Student: The target is a peptidyl-prolyl cis-trans isomerase from a Candidatus Lokiarchaeota archaeon: MAIKKGDIIKVSYEGRLEDRTIFDSTELQGGEPLKFEVGSSMMIKGFDDSVLGKDVGNEFEITLNASEAYGEIDPLLVQTISIDELPKDLDPEQGMMLGVGDANGTHSMAWVKEVDDKFIKIDMNHPLAGKTLHFKIKILETGCEPDPHEAHECGCGHEHN

The starting design is a 68-residue minibinder: SRIRFFQGKDGKPFAFMVEELREFFEERRDLGKRKALDELYEILKEEDEEVARIIVEALKRPFMPLYR

Backbone model:
């Protein structure tokens, strides 16, 4: 049966950047298929839309521009911080991931992009922001059961009082 | 707009070297990303449970590139 909104499915995938670098895949997940409810906003919209109307065994490729995926880079989320403002016991290196927050206590993650003698540059964007994503997708299963913590809906036979 | 660095119980910043995260996930390759991140949460929550949740939830998002 063709996949429709509300179906819970399992897929395998391989995601690549334009330079063909693999950013994620079912193989990198130890072979574990990706399970999700179609149309539930669990996945980026372009990926979620791509499975509509497919059947088990279909294998296909999609290309999502940044607006269809994680959006364009927000330059306000890229900040340069003086070394003098860092915690004393932080020894920053390029590629280091940091837990950070703003003045309102909102929490996020940041990636150290550059380090020099006076400054570090940190980036709080999603790592795939601004990037075109290429996915190869294979439909493995349809009609899957929700995970236990998500199995809350009753069938059509709800009891009324 | 001032950035604040999250700190554990010992006062050290929550900071992870690429190599440490890579080794952690390579050692747990058979579990896959989601289950390896559940284990990371169990380790980190001893320092600060709210910060551990925030870090692990960010890394658990679909298609988040882990340090390869």
């Amino acid at each position: 049966m063709a996949i429709k909104k509300g179906d819970i499915i399992k897929v395998s995938y391989e995601g690549r950047l334009e330079d063909r670098t693999i950013f994620d895949s079912t193989e990198l997940q130890g072979g574990e298929p990706l399970k999700f409810e179609v149309g539930s906003s669990m996945m980026i919209k372009g990926f979620d839309d791509s499975v509509l109307g497919k059947d088990v065994g279909n294998e296909f490729e999609i290309t999502l521009n940044a607006s269809e995926a994680y959006g364009e880079i927000d330059p306000l989320l890229v900040q340069t911080i003086s070394i003098d403002e860092l915690p004393k016991d932080l020894d920053p290196e390029q590629g280091m991931m940091l837990g950070v927050g703003d003045a309102n206590g909102t929490h996020s993650m940041a990636w150290v992009k550059e380090v020099d003698d006076k400054f570090i540059k940190i980036d709080m964007n999603h790592p795939l922001a601004g990037k075109t994503l290429h996915f190869k997708i294979k439909i493995l299963e349809t009609g899957c059961e929700p995970d236990p913590h998500e199995a809350h809906e009753c069938g059509c036979g709800h009891e009324h009082n | 707009s001032r950035i604040r660095f999250f700190q554990g119980k010992d006062g050290k910043p929550f900071a992870f070297m690429v190599e440490e995260l890579r080794e952690f996930f390579e050692e747990r390759r058979d579990l896959g990303k989601r289950k390896a991140l559940d284990e990371l949460y169990e380790i980190l929550k001893e320092e600060d449970e709210e910060v551990a949740r925030i870090i692990v939830e960010a890394l658990k998002r679909p298609f988040m590139p882990l340090y390869r």

How does it sit?

Tutor: All structures and binding changes here are computed predictions, not measurements. Binder R4, F6, F14 and F16 form backbone hydrogen bonds along target M97, G99 and G101, while binder I3 and F5 cover a hydrophobic patch around target I81 and V100. From the binder's third helix, F63 enters a pocket lined by target Y13, F23, L34, M43, I44, F47 and F135.

Student: What's the effect of the binder mutation P65H on predicted binding?

Tutor: Negative. This loop proline rests against target P127 and L128, and the mutant cannot be placed reliably. Proline's rigidity or nonpolar ring may matter.

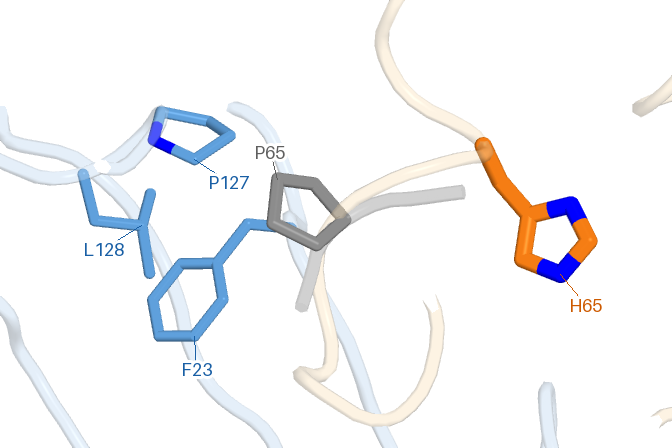
P65H overlaid on the earlier pose, with the old side chain gray, the new orange, and target F23, P127 and L128 blue. Only one of the repeated predictions is pictured each time, with dashes for its possible hydrogen bonds; a bond that most other predictions lack is treated as absent in the text.

Student: Is F63L tolerated without loss of affinity?

Tutor: No, predicted affinity drops, and the pose becomes uncertain. Leucine is hydrophobic too, but probably fills the aromatic-rich pocket less well.

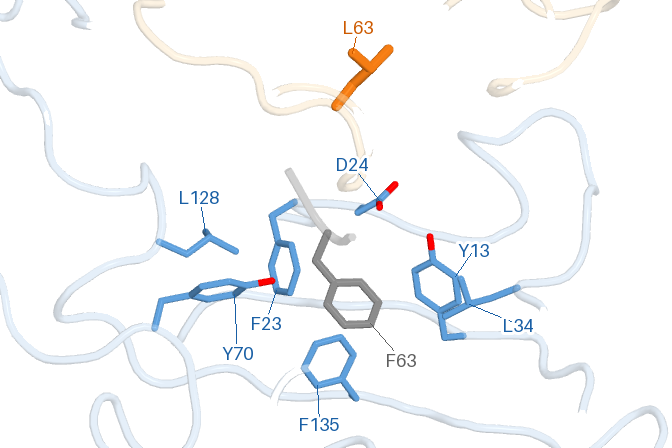
F63L overlaid on the earlier pose, among target Y13, F23, L34 and F135.

Student: Should I prioritize F63H with Y67K?

Tutor: No, expected binding falls sharply, with no dependable pose. A polar ring plausibly suits the pocket poorly. Binder loop residue Y67 had no stable contact, but its mutation could contribute.

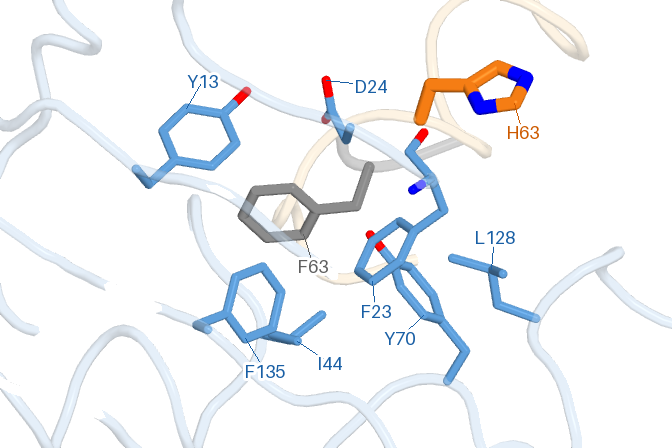
F63H among target Y13, F23, I44 and F135.

Student: What happens with F6K and K33P?

Tutor: Modelled binding weakens. In the binder's early loop, lysine gains a hydrogen bond to target H107 but loses phenylalanine's contact with target G101. Position 33 still touches target Q29, though proline may strain the second helix. Either mutation could be responsible.

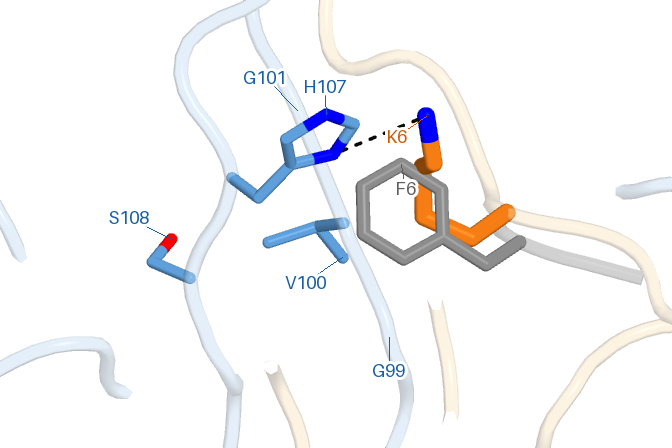
F6K beside target G99, V100, G101 and H107.

Student: Does R2N with F6H hurt binding?

Tutor: No, it is predicted to help, and this mutant becomes the running best. Histidine keeps a flat ring against the target and adds hydrogen bonds to its H107 and the backbone of its V100 and G101. Binder position 2 only grazes the target either way, so histidine offers the likelier explanation, though neither mutation is isolated.

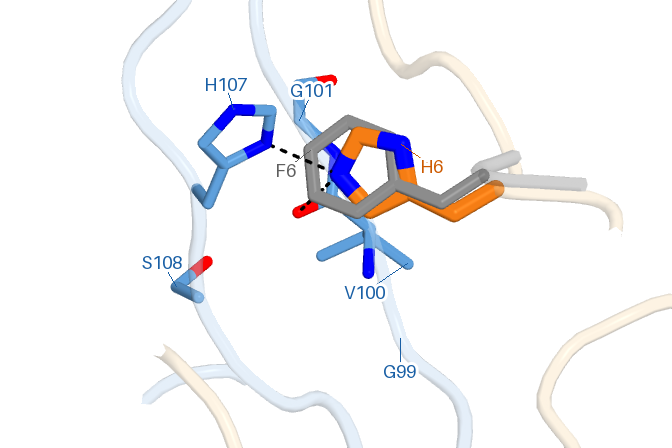
F6H beside target G99, V100, G101 and H107.

Student: Building on that, what's the effect of K60F?

Tutor: Negative, in the prediction. Neither side chain at this third-helix position holds a target contact, yet binder F5, P62 and F63 each lose some packing, suggesting an indirect effect.

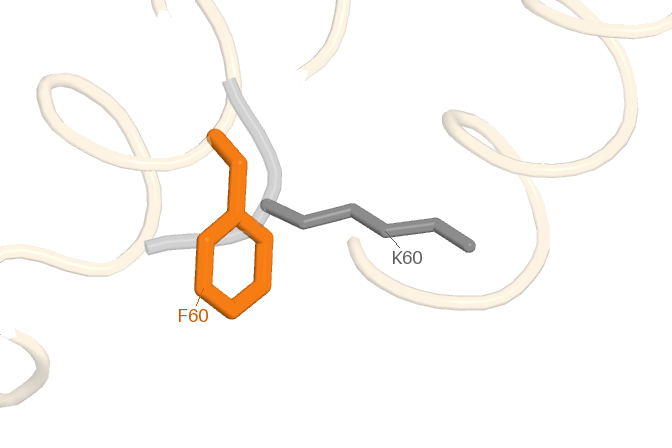
K60F, with no target residue close enough to draw.

Student: Is F63N tolerated?

Tutor: No, predicted affinity falls steeply, leaving no trustworthy pose. Small, polar asparagine replaces the pocket-filling ring. Alongside leucine and histidine, it suggests that both size and hydrophobicity matter here.

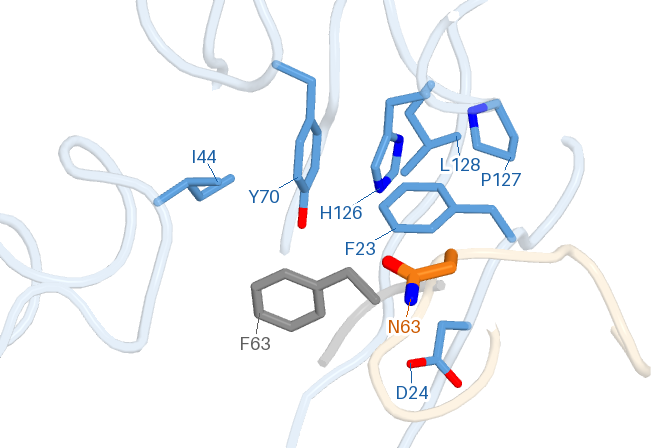
F63N overlaid on the earlier pose, near target F23, D24, I44 and Y70.

Student: Should I prioritize P13W with I55A?

Tutor: No, computed binding falls. The loop tryptophan keeps proline's contacts with target D89 and L90, adding P87 and a hydrogen bond to D89. In the third helix, alanine gives up isoleucine's contact with target M109. That loss may outweigh the gains, but the effects aren't separated.

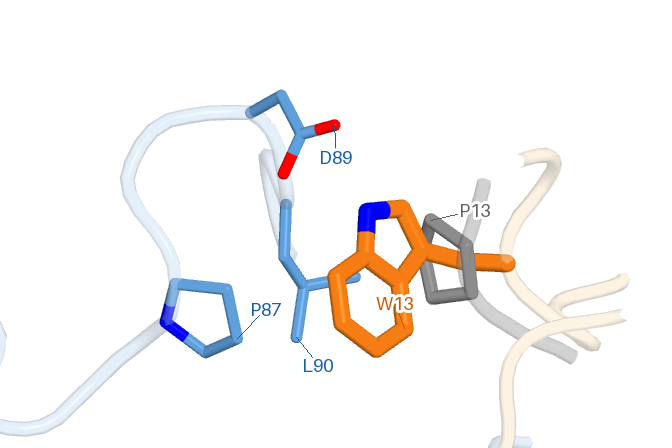
P13W beside target P87, D89 and L90.

Student: What happens if we go with P62I?

Tutor: Predicted binding improves, making this the running best. Proline lay against target L34 and M43; the pose now shifts, and isoleucine meets target M109, W111 and P127. Binder F16 and V18 gain packing against target M109 and M97, respectively, while binder F63 loses some pocket contacts. Isoleucine may suit both the third helix and this hydrophobic surface.

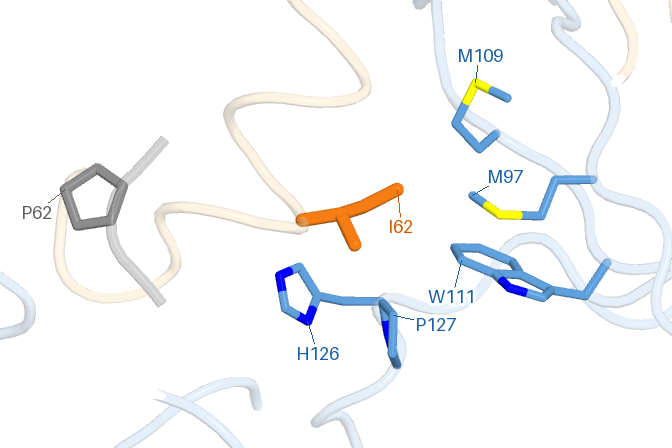
P62I, with the old binder overlaid on the new pose, near target M109, W111 and P127.

Student: Does adding G32H hurt?

Tutor: Yes, modelled binding suffers badly. The loop glycine only skimmed the target. Histidine settles against target Q29, but binder L59 and I62 lose target M109. The loop may need glycine's flexibility.

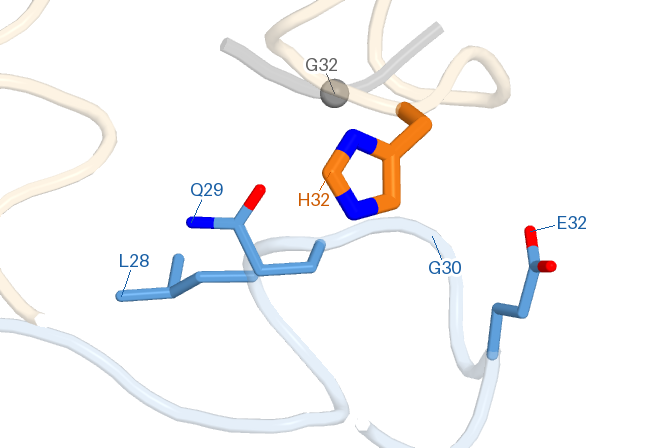
G32H near target L28, Q29 and G30.

Student: What's the effect of V18S with L59F?

Tutor: Negative, as computed. In the first helix, serine still touches target M97 but loses valine's backbone bond to target G95. In the third, phenylalanine loses leucine's contact with target M109. Either loss could matter.

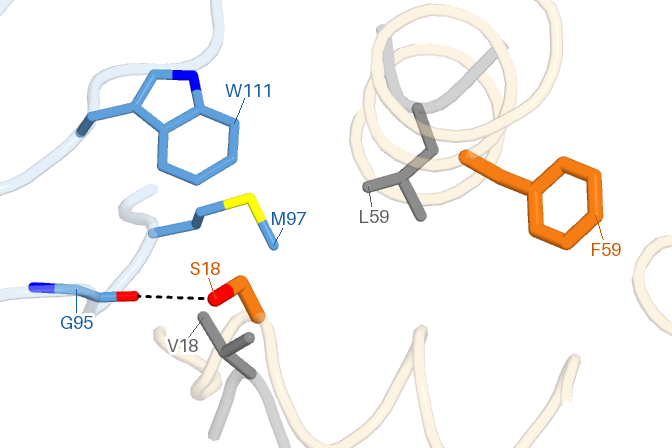
V18S and L59F, with the old binder overlaid on the new pose, near target G95, M97 and W111.

Student: Is M17Q tolerated?

Tutor: Yes, with predicted affinity about unchanged. This strand position trades packing against target E93, G95 and M96 for a hydrogen bond to E93, perhaps an even exchange. The mutation isn't carried forward.

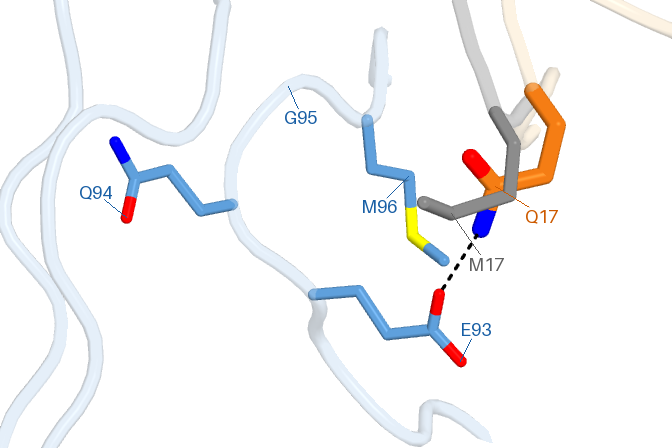
M17Q beside target E93, G95 and M96.

Student: Should I prioritize L59F alone?

Tutor: No, expected binding falls sharply. Position 59 again loses target M109, as does binder F16, and binder L21 loses target M97. The bulkier ring probably disrupts this cluster, even without V18S.

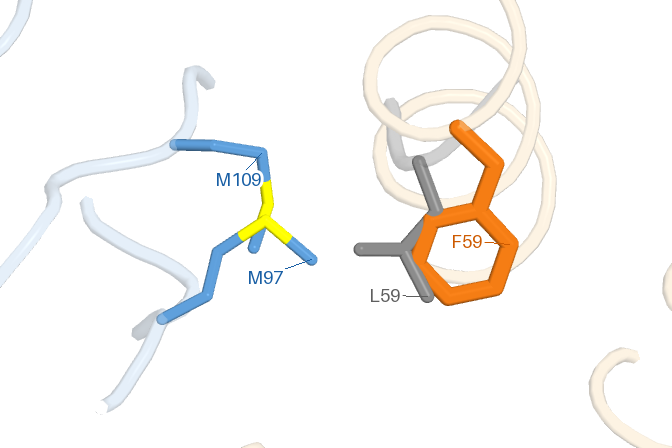
L59F near target M97 and M109.

Student: What happens with F16K?

Tutor: Predicted binding gets much weaker. This strand phenylalanine paired backbones with target M97 and leaned on target M109; lysine merely brushes target M96. A charge probably fits poorly among these methionines.

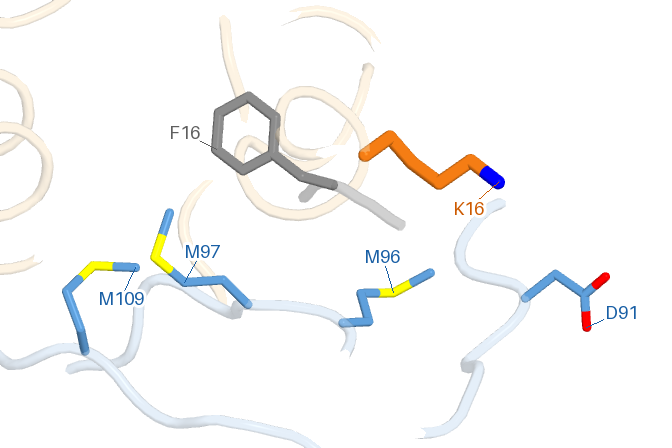
F16K near target M96, M97 and M109.

Student: Does H6S with G32Q hurt?

Tutor: Yes, heavily, in the prediction. Serine keeps hydrogen bonds to target G99 and H107 but loses histidine's packing against target V100 and H107, and its bond to V100. Glutamine finds no lasting contact and removes the loop glycine. Both may contribute.

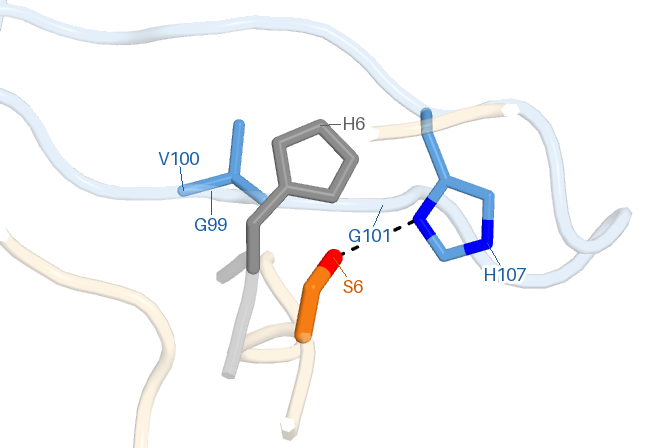
H6S beside target G99, V100 and H107.

Student: What's the predicted effect of R34L?

Tutor: Negative. Both side chains at this second-helix position scarcely reach target Q29, so the contacts don't explain it.

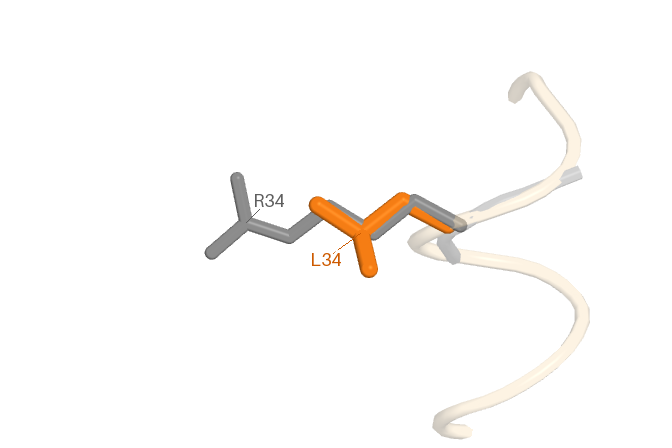
R34L, with no target residue near enough to show.

Student: Is I55M tolerated without loss?

Tutor: No, computed affinity declines. Methionine keeps isoleucine's contacts with target G99 and M109, but binder F16 loses its hold on that M109. The branched shape may support neighbouring packing better.

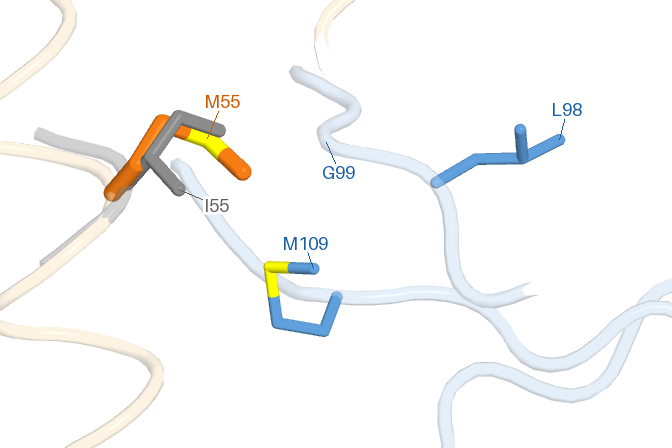
I55M beside target L98, G99 and M109.

Student: Should I prioritize I54K?

Tutor: Yes, predicted binding rises, and it becomes the running best. This third-helix position swaps packing against target H107 for a backbone-mediated hydrogen bond with target S108. Binder H6 also loses target H107, while binder I3 and K33 gain contacts. A polar residue may suit this spot, though lysine forms no salt bridge with the target.

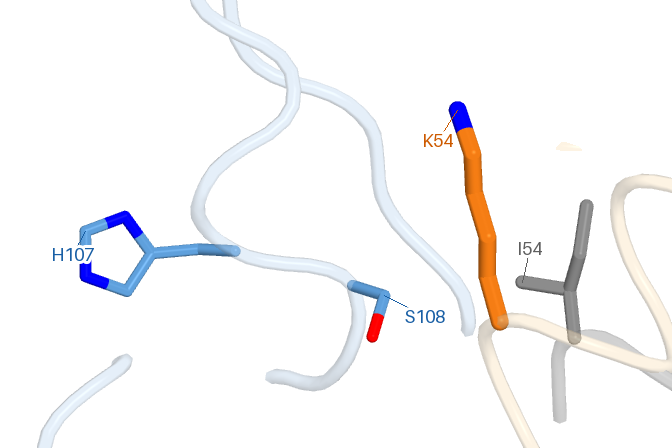
I54K beside target H107 and S108.

Student: What happens if we add D38E and I62R?

Tutor: Modelled binding gets much weaker. Position 38, in the second helix, has no stable contact either way. Arginine touches target P127 as isoleucine did, but binder K54 loses its bond with target S108. Charge near a hydrophobic surface is a plausible cause, though D38E can't be excluded.

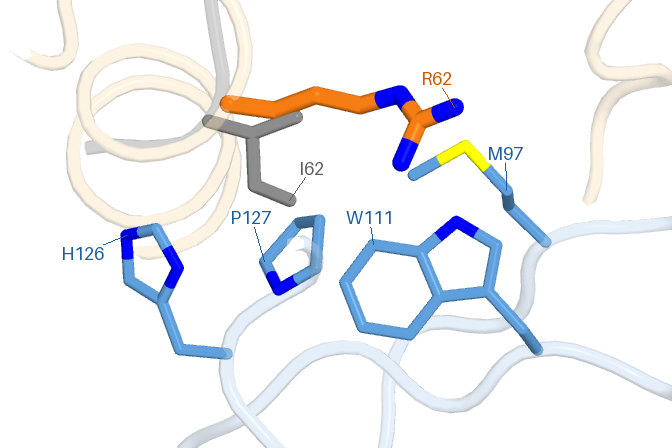
I62R near target M97, W111, H126 and P127.

Student: Which design is best overall?

Tutor: The one carrying R2N, F6H, I54K and P62I, predicted to bind far better than the start: SNIRFHQGKDGKPFAFMVEELREFFEERRDLGKRKALDELYEILKEEDEEVARKIVEALKRIFMPLYR

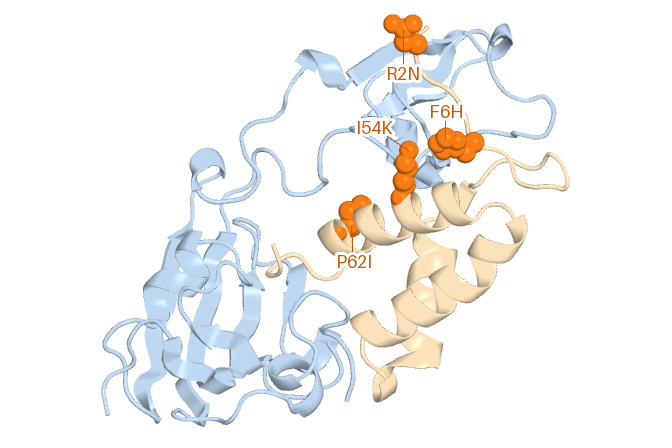
The final complex, with the target pale blue, the binder pale orange, and side chains that differ from the start as orange spheres.

Student: What does this target want from a binder?

Tutor: The predictions favor backbone pairing along target G95 to G101, flanked by hydrophobic side chains. Binder I3 and F5 cover the patch around target V100, and position 6 seems suited to a ring that can hydrogen-bond. Around target M97, M109 and P127, they favor an aromatic at binder 16 and branched aliphatics at 55, 59 and 62, with lysine nearby at 54.

The target's aromatic pocket appears to want a hydrophobic occupant, whose identity depends on the pose. Binder F63 fills it initially, but in the confidently modelled final complex L66 sits there, with binder P65, Y67 and R68 packed alongside.

The predictions argue against charge at binder 16 and probably 62, an aromatic at 59 or 60, and replacing G32 or R34. They also caution against judging a mutation by its own new contacts, since packing elsewhere can be lost in exchange.